Mutations at a Nanobody Interface with a Response Regulator

The target is a response regulator from Azospirillum, and the sequence shown may be one domain of it: MSTVMVVEHDAVLRARMADALRKAGFDVEEVAGGQAALARLNEGVCPALILLGLNLQDPGMNGWEFRAALLQDPDLAHMPVCVVIDAGTEEETAERLCAAGVLRHPVKDAQLVRMAHRCAGHAAPDDDGA
The starting binder, a nanobody numbered like the target straight along its chain, is: EVQLVESGGGLVQPGGSLRLSCAASGRISSNGFMGWYRQAPGKGRELVAGIILGDGTTGYADSVKGRFTISRDNAKNTLYLQMNSLRPEDTAVYYCAFLSYKRRGGRILIQTYWGQGTLVTVSS

Backbone model:
């Protein structure tokens, strides 16, 4: 059972994304921001994918600060991170941030689930149909 | 030890431009986060622009997108904020910050360094 960590300050959006992933068979670790995300990682949670909302105005550690923290830690730098961006965010900026991909709001449940499957452990089989 | 010194603030008319500089002394890692924060009177401090040092990725608050540009000169160890089309609501003390992340005993710890601030006043 693969875990997806959803880092998103907006409680309604966070719950919607978590529900879609749980219906698809994932365990989901919901956190509201970067500090809580780091705390869970430090406690040993090992997600197959981190879905990271990027908003500089989030209170506390925002997604940009969190992304930078992951890159400094050799044990965490390899974690697949998919950034979730607003429509106004430039595509070039989003492409520089991604390790696993970029999702743009409004995120459809199917896009979210496909990204999670891609990252979560279908890597050993190299095909989409198996 | 890291010290950050901001400069470039001042009085400017609406529609004008300013460029803020943040000179860093000491060692800035190739990874980490630097940002420009601002604090208007009676309000909390907010991040307006940031850059991830490892890959150069930048981001902006919605209120400043298209008007402000963050950049870095690695040779001079200096962070810049180009502020164009300034508005009265941009009036604030602007702070440069560096967030360094270190692993200690399996935990990620955050060390934050702040500059002293530089005042930007946008007024007729």
């Amino acid at each position: 059972m693969s875990t997806v960590m959803v880092v998103e300050h907006d409680a309604v959006l966070r719950a919607r994304m978590a529900d879609a992933l749980r219906k698809a068979g994932f365990d989901v670790e919901e956190v509201a921001g970067g500090q809580a995300a780091l705390a869970r990682l430090n406690e040993g949670v090992c997600p197959a994918l981190i879905l990271l909302g990027l908003n500089l105005q989030d209170p506390g550690m925002n997604g940009w600060e969190f992304r930078a923290a992951l890159l400094q830690d050799p044990d965490l730098a390899h974690m697949p991170v998919c950034v979730v961006i607003d429509a106004g965010t430039e595509e070039e900026t989003a492409e520089r941030l991604c390790a696993a991909g970029v999702l743009r709001h409004p995120v459809k449940d199917a896009q979210l689930v496909r990204m999670a499957h891609r990252c979560a452990g279908h890597a050993a089989p190299d095909d989409d149909g198996a | 030890e890291v010290q950050l010194v901001e400069s470039g603030g001042g009085l400017v008319q609406p529609g004008g431009s300013l460029r803020l500089s943040c000179a860093a002394s000491g060692r800035i890692s190739s990874n980490g986060f630097m940002g420009w924060y601002r604090q208007a009177p009676g309000k909390g401090r907010e991040l307006v622009a940031g850059i991830i040092l490892g890959d150069g990725t930048t981001g902006y608050a919605d209120s400043v997108k298209g008007r402000f540009t963050i950049s870095r000169d690695n040779a001079k160890n200096t962070l810049y904020l180009q502020m164009n089309s300034l508005r009265p609501e941009d009036t604030a003390v602007y702070y440069c910050a560096f967030l360094s992340y270190k692993r200690r005993g399996g935990r990620i710890l955050i060390q934050t360094y702040w500059g002293q601030g530089t005042l930007v006043t946008v007024s007729s």
Both the structures and the outcomes here are computed, not measured: a scoring model judged each mutation's effect on binding from interfaces that were themselves modelled.

What follows if two isoleucines of the starting nanobody become polar at once, p.Ile52Thr in CDR2 and p.Ile110Glu in CDR3?

Result: the double mutant is predicted to weaken binding by a large margin, and the starting design remains the incumbent. In it, the binder's Ile52 sits against the target's Ala68, and its Ile110 against the target's Leu38 and Met61. The model finds no dependable arrangement for the mutant, so its new contacts can't be read. Both mutations give up greasy surface beside nonpolar residues, a likely reason, but the share of each is unknown.

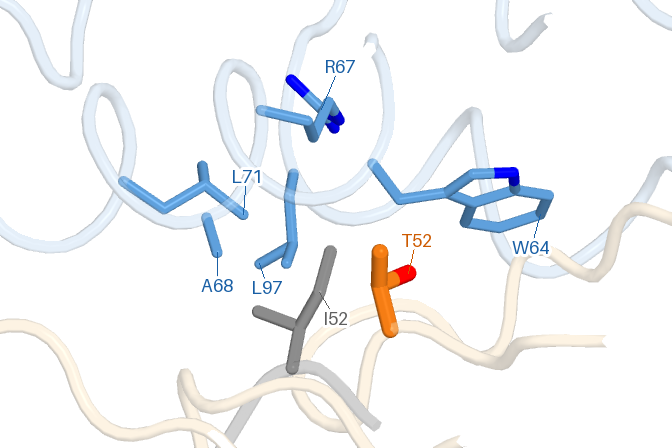
Close-up of p.Ile52Thr, with the old side chain gray, the new one orange, and the target's Trp64, Arg67, Ala68, Leu71 and Leu97 blue. The close-ups each come from a single predicted structure, whose polar contacts are dashed; the text goes by what most predictions agree on, which may be fewer bonds.

What does a small hydroxyl side chain do in place of an aromatic ring in CDR1, as in p.Phe33Ser?

Result: a predicted loss, so the incumbent stays. The binder's Phe33 lies against the target's Trp64, Glu65 and Ala68. With serine, no trustworthy placement emerges. Serine is probably too small and too polar to replace what the ring covers on Trp64 and Ala68.

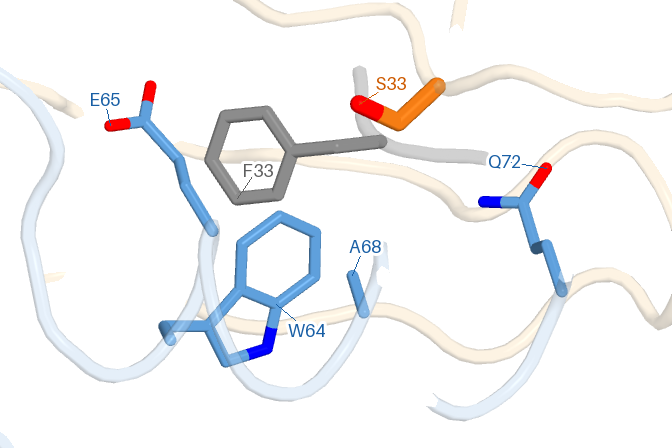
Close-up of p.Phe33Ser beside the target's Trp64, Glu65, Ala68 and Gln72.

Can larger aromatic side chains serve at two places together, p.Thr57Phe in CDR2 and p.Leu99Tyr in CDR3?

Result: the pair is disfavored by the calculation, and the incumbent is kept. Before the change, the binder's Thr57 touches the target's Trp64, Arg96 and Leu97, while its Leu99 rests on Glu65. The mutant yields no reliable interface to compare. Added bulk may fit poorly at one or both sites, but the contacts can't say which.

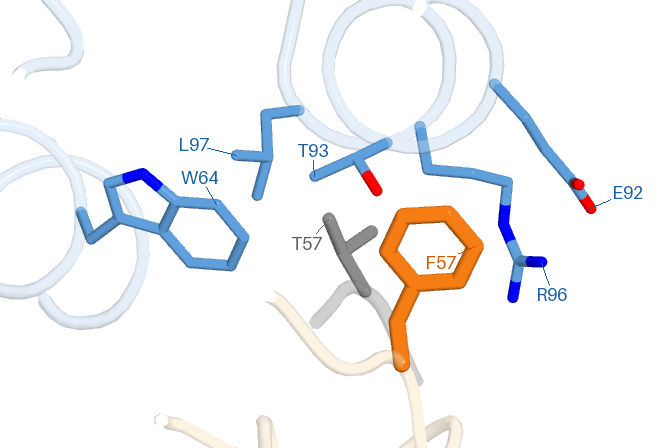
Close-up of p.Thr57Phe with the target's Trp64, Glu92, Thr93, Arg96 and Leu97.

How does the nanobody respond when CDR2 gains a branched side chain through p.Gly54Ile while CDR3 loses a hydroxyl through p.Tyr101Phe?

Result: the combination is computed to be favorable, and this mutant becomes the incumbent. Gly54 had no steady partner; Ile54 now meets the target's Leu71. Tyr101 gave a hydrogen bond to the backbone of Glu65 and lay on Ala68, Ala69 and Gln72. Phe101 loses that bond but keeps those neighbors, adds contact with Glu65, and forms a hydrogen bond from its own backbone to Gln72. Extra nonpolar contact plausibly helps, though the two mutations can't be credited separately.

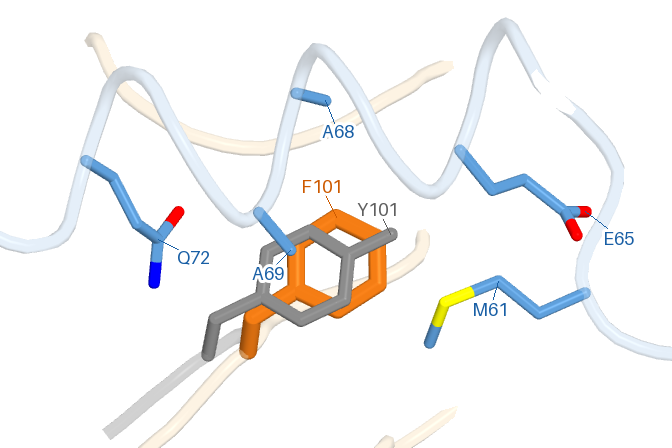
Close-up of p.Tyr101Phe and the target's Met61, Glu65, Ala68, Ala69 and Gln72.

What becomes of a charged CDR3 position when an aromatic residue takes it over, p.Arg103Tyr?

Result: binding is predicted to weaken, so the mutation isn't carried forward. In the incumbent, the binder's Arg103 pairs its positive charge with the target's Asp73 and hydrogen-bonds to Asn42. Tyr103 still leans on Asp73 but cannot form a salt bridge. Backbone hydrogen bonds from Gly32 to Gln72 and from Gly106 to Asn42 disappear too. The lost charge pairing is the likeliest cause.

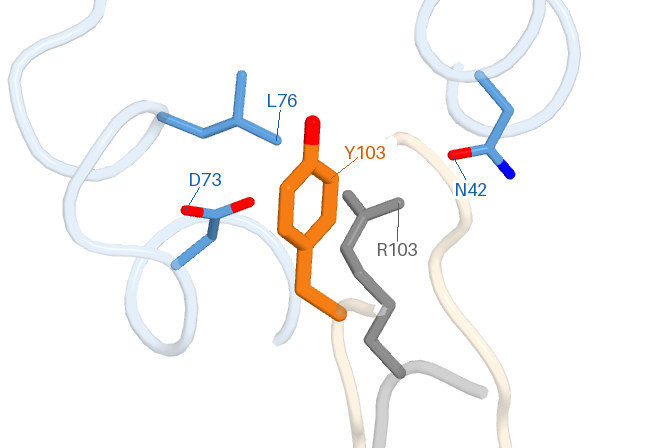
Close-up of p.Arg103Tyr near the target's Asn42, Asp73 and Leu76.

In CDR2, what if p.Ile52Thr is paired with p.Thr58Phe?

Result: a large predicted loss, and the incumbent holds. Here the binder's Ile52 covers the target's Trp64, Arg67 and Ala68, whereas Thr58 makes only slight contact with Trp64 and Thr93. The model offers no credible pose for the mutant. Losing isoleucine's nonpolar surface may matter, but the new phenylalanine could equally be at fault.

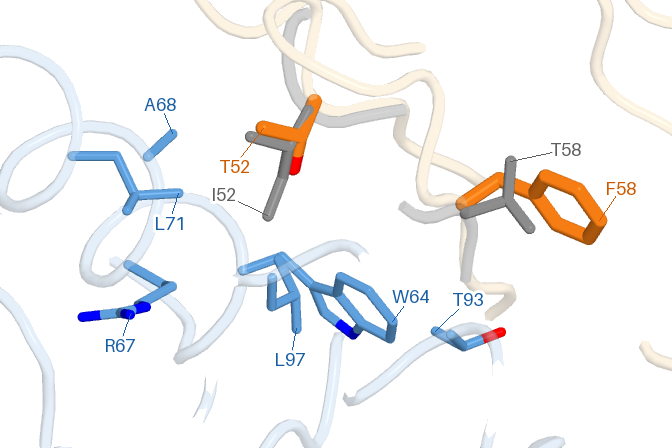
Close-up of p.Ile52Thr with p.Thr58Phe, showing the target's Trp64, Arg67, Ala68, Leu71, Thr93 and Leu97.

Does a CDR1 glycine gain from acquiring a side chain, as in p.Gly32Leu?

Result: the mutant is computed to be unfavorable, and the incumbent is unchanged. Gly32 supplies a backbone hydrogen bond to the target's Gln72. Leu32 replaces it with side-chain contact to Ala68, Ala69 and Gln72, but the whole pose shifts. The binder's Asn31 leaves Gln72, Leu47 loses its backbone hydrogen bond to Gln57, and Ile52 leaves Arg67. The larger side chain probably forces neighbors to move.

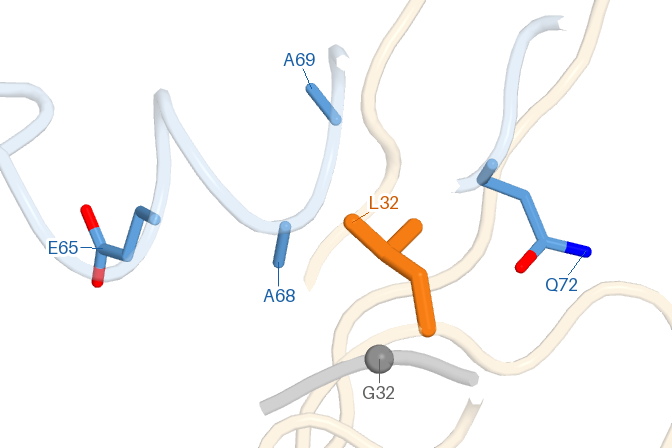
Close-up of p.Gly32Leu against the target's Glu65, Ala68, Ala69 and Gln72.

What does the largest natural side chain do at a CDR2 glycine, p.Gly56Trp?

Result: the calculation disfavors it, leaving the incumbent in place. Gly56 makes a backbone hydrogen bond to the target's Arg96; Trp56 merely grazes that arginine. Elsewhere, the binder's Lys65 loses its salt bridge with Asp86, and Phe101 loses contact with Glu65. Tryptophan's bulk likely disturbs a spot that works through backbone.

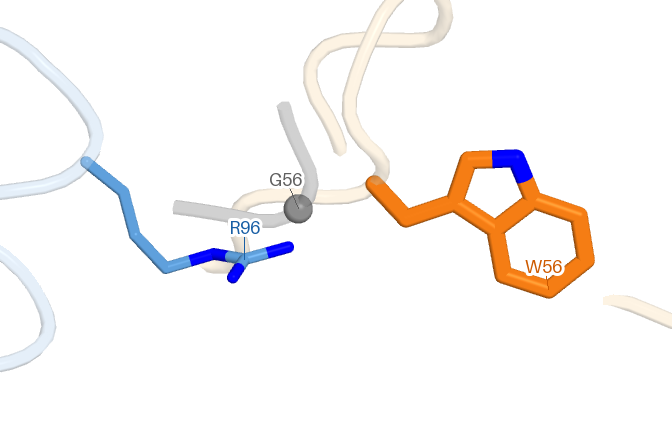
Close-up of p.Gly56Trp and the target's Arg96.

How does CDR2 fare when an acidic residue turns greasy, p.Asp55Leu?

Result: a large predicted gain, and the mutant becomes the incumbent. Asp55 made only passing contact with the target's Arg67, Leu71 and Arg96. Leu55 settles against Leu71, Leu97 and Cys98. In CDR3, Arg107 now reaches Asn42, and Ile108 adds contact with Leu76 and a backbone hydrogen bond to Asn42. The bond from Gly56 to Arg96 and the salt bridge from Lys65 to Asp86 are lost, yet the prediction still rises. A nonpolar side chain probably suits these nonpolar neighbors better than a charged one.

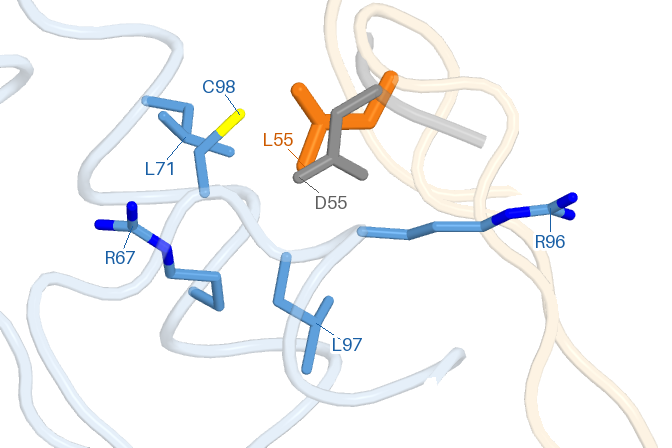
Close-up of p.Asp55Leu among the target's Arg67, Leu71, Arg96, Leu97 and Cys98.

Is a small nonpolar residue enough at the CDR1 aromatic position, p.Phe33Ala?

Result: the mutation is predicted to weaken binding greatly, and the incumbent stands. The binder's Phe33 again covers the target's Trp64, Glu65 and Ala68, and with alanine the model produces no interface worth trusting. Since alanine is nonpolar, polarity alone can't explain the losses at this position; the missing size and aromatic ring are the likelier reason.

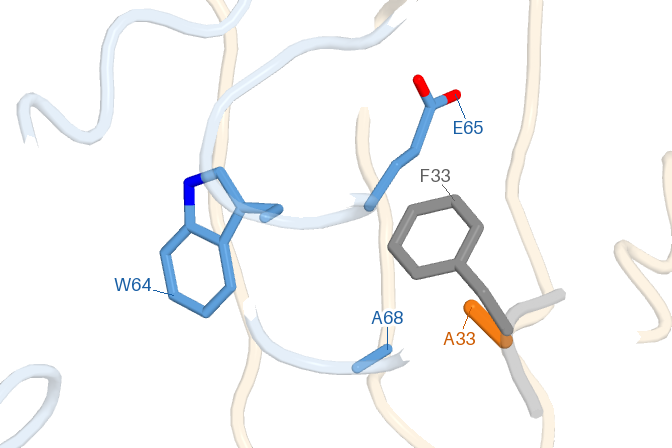
Close-up of p.Phe33Ala by the target's Trp64, Glu65 and Ala68.

What happens when two CDR3 side chains are trimmed together, p.Arg103Gln and p.Ile108Gly?

Result: a predicted loss, with the incumbent retained. Arg103 holds a salt bridge with the target's Asp73, and neutral Gln103 finds no steady partner. Ile108 lies on Leu38, Asp73 and Leu76 and makes a backbone hydrogen bond to Asn42; Gly108 scarcely meets Leu38 and Asn42. Lost charge and lost nonpolar surface may both contribute, in unknown proportion.

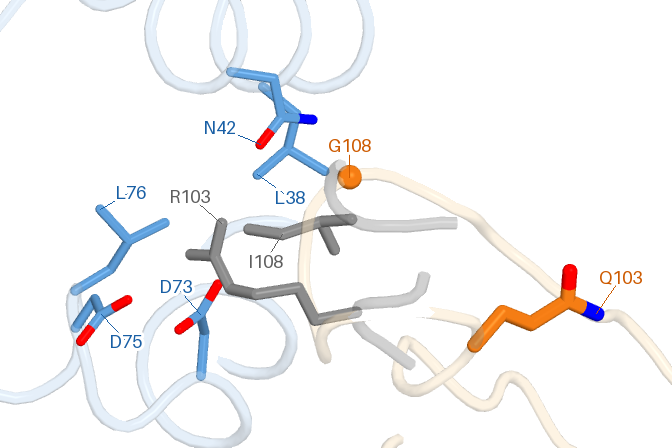
Close-up of p.Ile108Gly and p.Arg103Gln near the target's Leu38, Asn42, Asp73, Asp75 and Leu76.

Can polar groups replace greasy ones in two loops, p.Leu55Gln in CDR2 and p.Phe101Asp in CDR3?

Result: the double mutant is disfavored by the calculation, so the incumbent continues. Gln55 keeps contact with the target's Leu71 and hydrogen-bonds to the backbone of Arg96, but leaves Leu97 and Cys98. Asp101 keeps its backbone hydrogen bond to Gln72 while losing Ala68 and Ala69, and its negative charge now sits near the target's Asp73. Repulsion between those acids may add to the lost nonpolar contact, though the two mutations aren't separated.

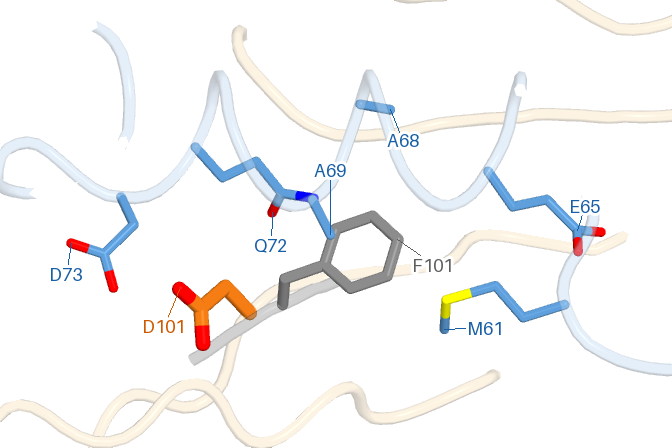
Close-up of p.Phe101Asp with the target's Met61, Glu65, Ala68, Ala69, Gln72 and Asp73.

What do subtle changes among greasy CDR3 residues do, p.Ile108Leu with p.Ile110Val?

Result: the pair is predicted to strengthen binding and becomes the incumbent. Leu108 stays on the target's Leu38 and Asp73, trades Leu76 for Ala69, and keeps its backbone hydrogen bond to Asn42. The smaller Val110 keeps Met61 but leaves Leu38. Both positions remain nonpolar, which fits the site, but the contacts don't show why this pair does better or which member matters.

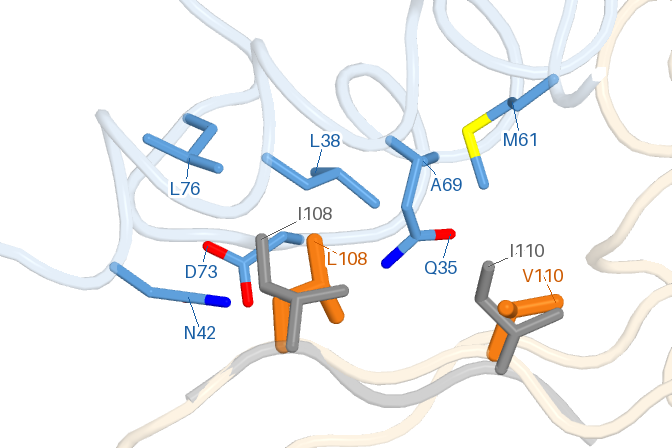
Close-up of p.Ile108Leu and p.Ile110Val beside the target's Gln35, Leu38, Asn42, Met61, Ala69, Asp73 and Leu76.

How does the interface take p.Leu55Ile in CDR2 together with p.Leu108Gly in CDR3?

Result: this mutant is computed to be unfavorable, and the incumbent remains. Ile55 still touches the target's Leu71 and Leu97 but not Cys98. Gly108 has no steady partner, where Leu108 had Leu38, Ala69, Asp73 and a backbone hydrogen bond to Asn42. The larger contact loss is at 108, so the missing side chain there is a reasonable suspect, not a proven one.

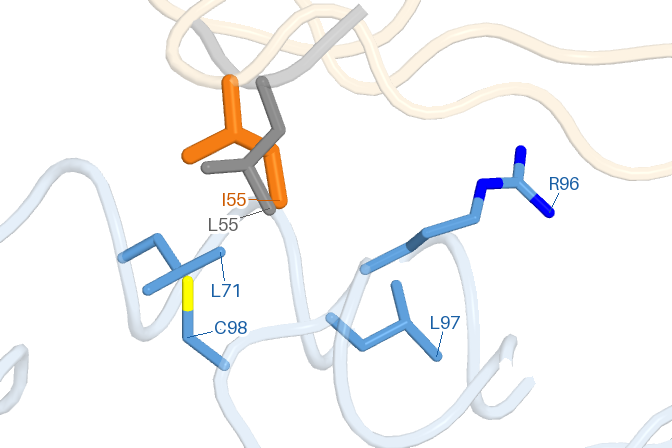
Close-up of p.Leu55Ile and the target's Leu71, Arg96, Leu97 and Cys98.

What does a small hydroxyl add at a CDR3 glycine, p.Gly106Ser?

Result: essentially no predicted change, so the incumbent is kept. Gly106 only brushes the target's Asn42, and Ser106 does the same. With so little contact before or after, a neutral outcome is unsurprising.

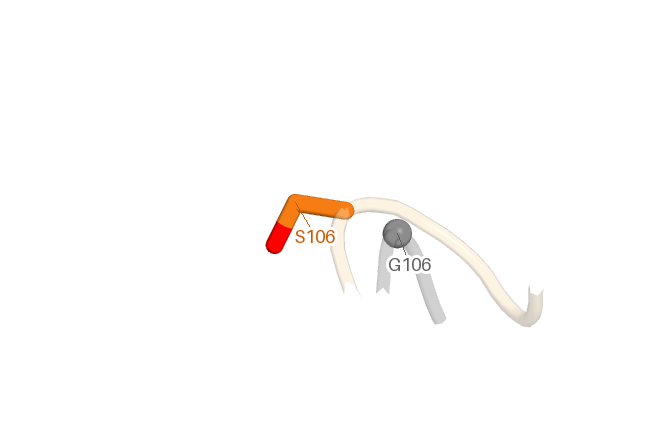
Close-up of p.Gly106Ser, where no target residue is close enough to be drawn.

What if p.Gly59Thr in CDR2 is joined by an acidic residue in CDR3, p.Leu108Glu?

Result: a large predicted loss, and the incumbent stays. Thr59 firms up contact with the target's Leu56 and Trp64, but Glu108 loses every steady contact that Leu108 had. The binder's Thr57 also leaves Leu97, and Ala61 leaves Gln57. A negative charge is a likely misfit where leucine met nonpolar residues and the acidic Asp73, though Thr59 may contribute.

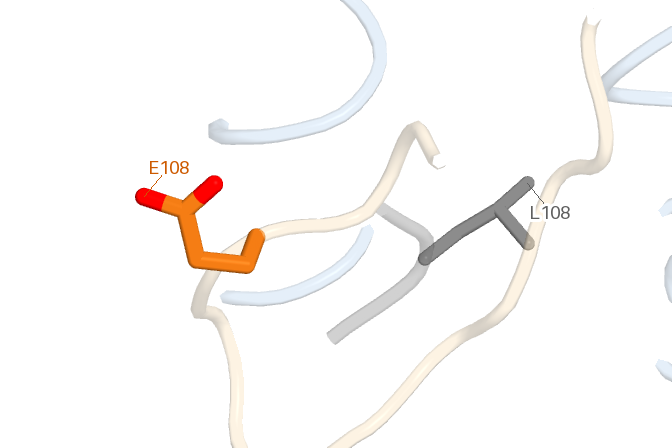
Close-up of p.Leu108Glu, with the old binder laid onto the new pose and no target residue close enough to be drawn.

Can CDR2 accept p.Gly50Ala alongside the long, charged side chain of p.Gly59Arg?

Result: the calculation disfavors the pair strongly, and the incumbent is not replaced. Gly50 only skimmed the target's Leu56, and Ala50 has no steady contact. Arg59 gains contact with Leu56 and Trp64, yet the binder's Ile52 leaves Arg67 and Thr57 leaves Trp64 and Leu97. Added bulk may displace these neighbors, but the mutations can't be told apart.

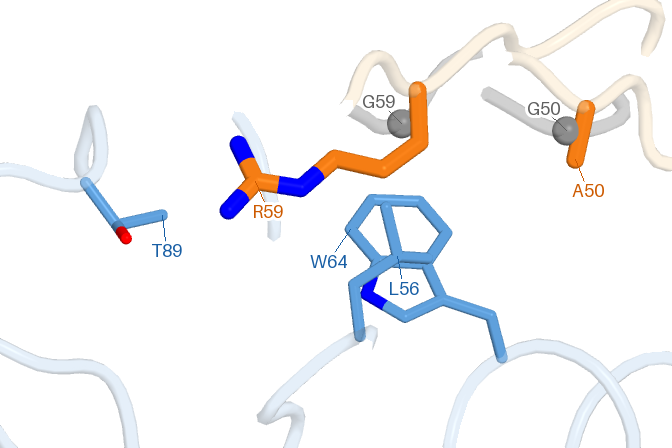
Close-up of p.Gly59Arg and p.Gly50Ala near the target's Leu56, Trp64 and Thr89.

The overall leader is therefore the mutant carrying p.Gly54Ile, p.Asp55Leu, p.Tyr101Phe, p.Ile108Leu and p.Ile110Val, with a large predicted gain over the starting design: EVQLVESGGGLVQPGGSLRLSCAASGRISSNGFMGWYRQAPGKGRELVAGIILILGTTGYADSVKGRFTISRDNAKNTLYLQMNSLRPEDTAVYYCAFLSFKRRGGRLLVQTYWGQGTLVTVSS

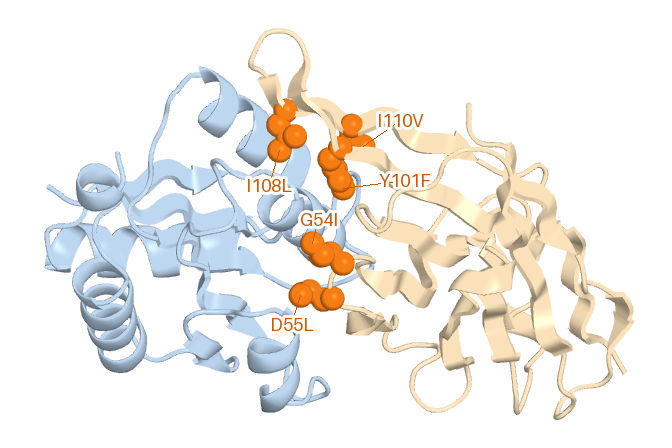
The whole final complex, with the target pale blue, the binder pale orange, and the side chains that differ from the start shown as orange spheres.

What, then, does this target want from a binder? The predictions favor a largely nonpolar surface with one well-placed positive charge. Position 33 needs a large aromatic side chain against Trp64 and Ala68, since serine and alanine each lose alone. Position 55 favors leucine over aspartate beside Leu71, Leu97 and Cys98, the clearest single gain. Position 103 favors arginine, which pairs with Asp73; tyrosine loses alone, and glutamine loses in company.

Other lessons are less certain because mutations came together. Isoleucine at 54 and phenylalanine at 101 gain as a pair, as do leucine at 108 and valine at 110. Glycine or glutamate at 108 appears only in losing pairs, as does threonine at 52, so nonpolar side chains look the safer choice at both.

The predictions advise against leucine at Gly32 and tryptophan at Gly56, where the backbone can bond to the target. They also suggest caution with acids facing Asp73 and with bulk at Gly59, while Gly106 tolerates serine without benefit.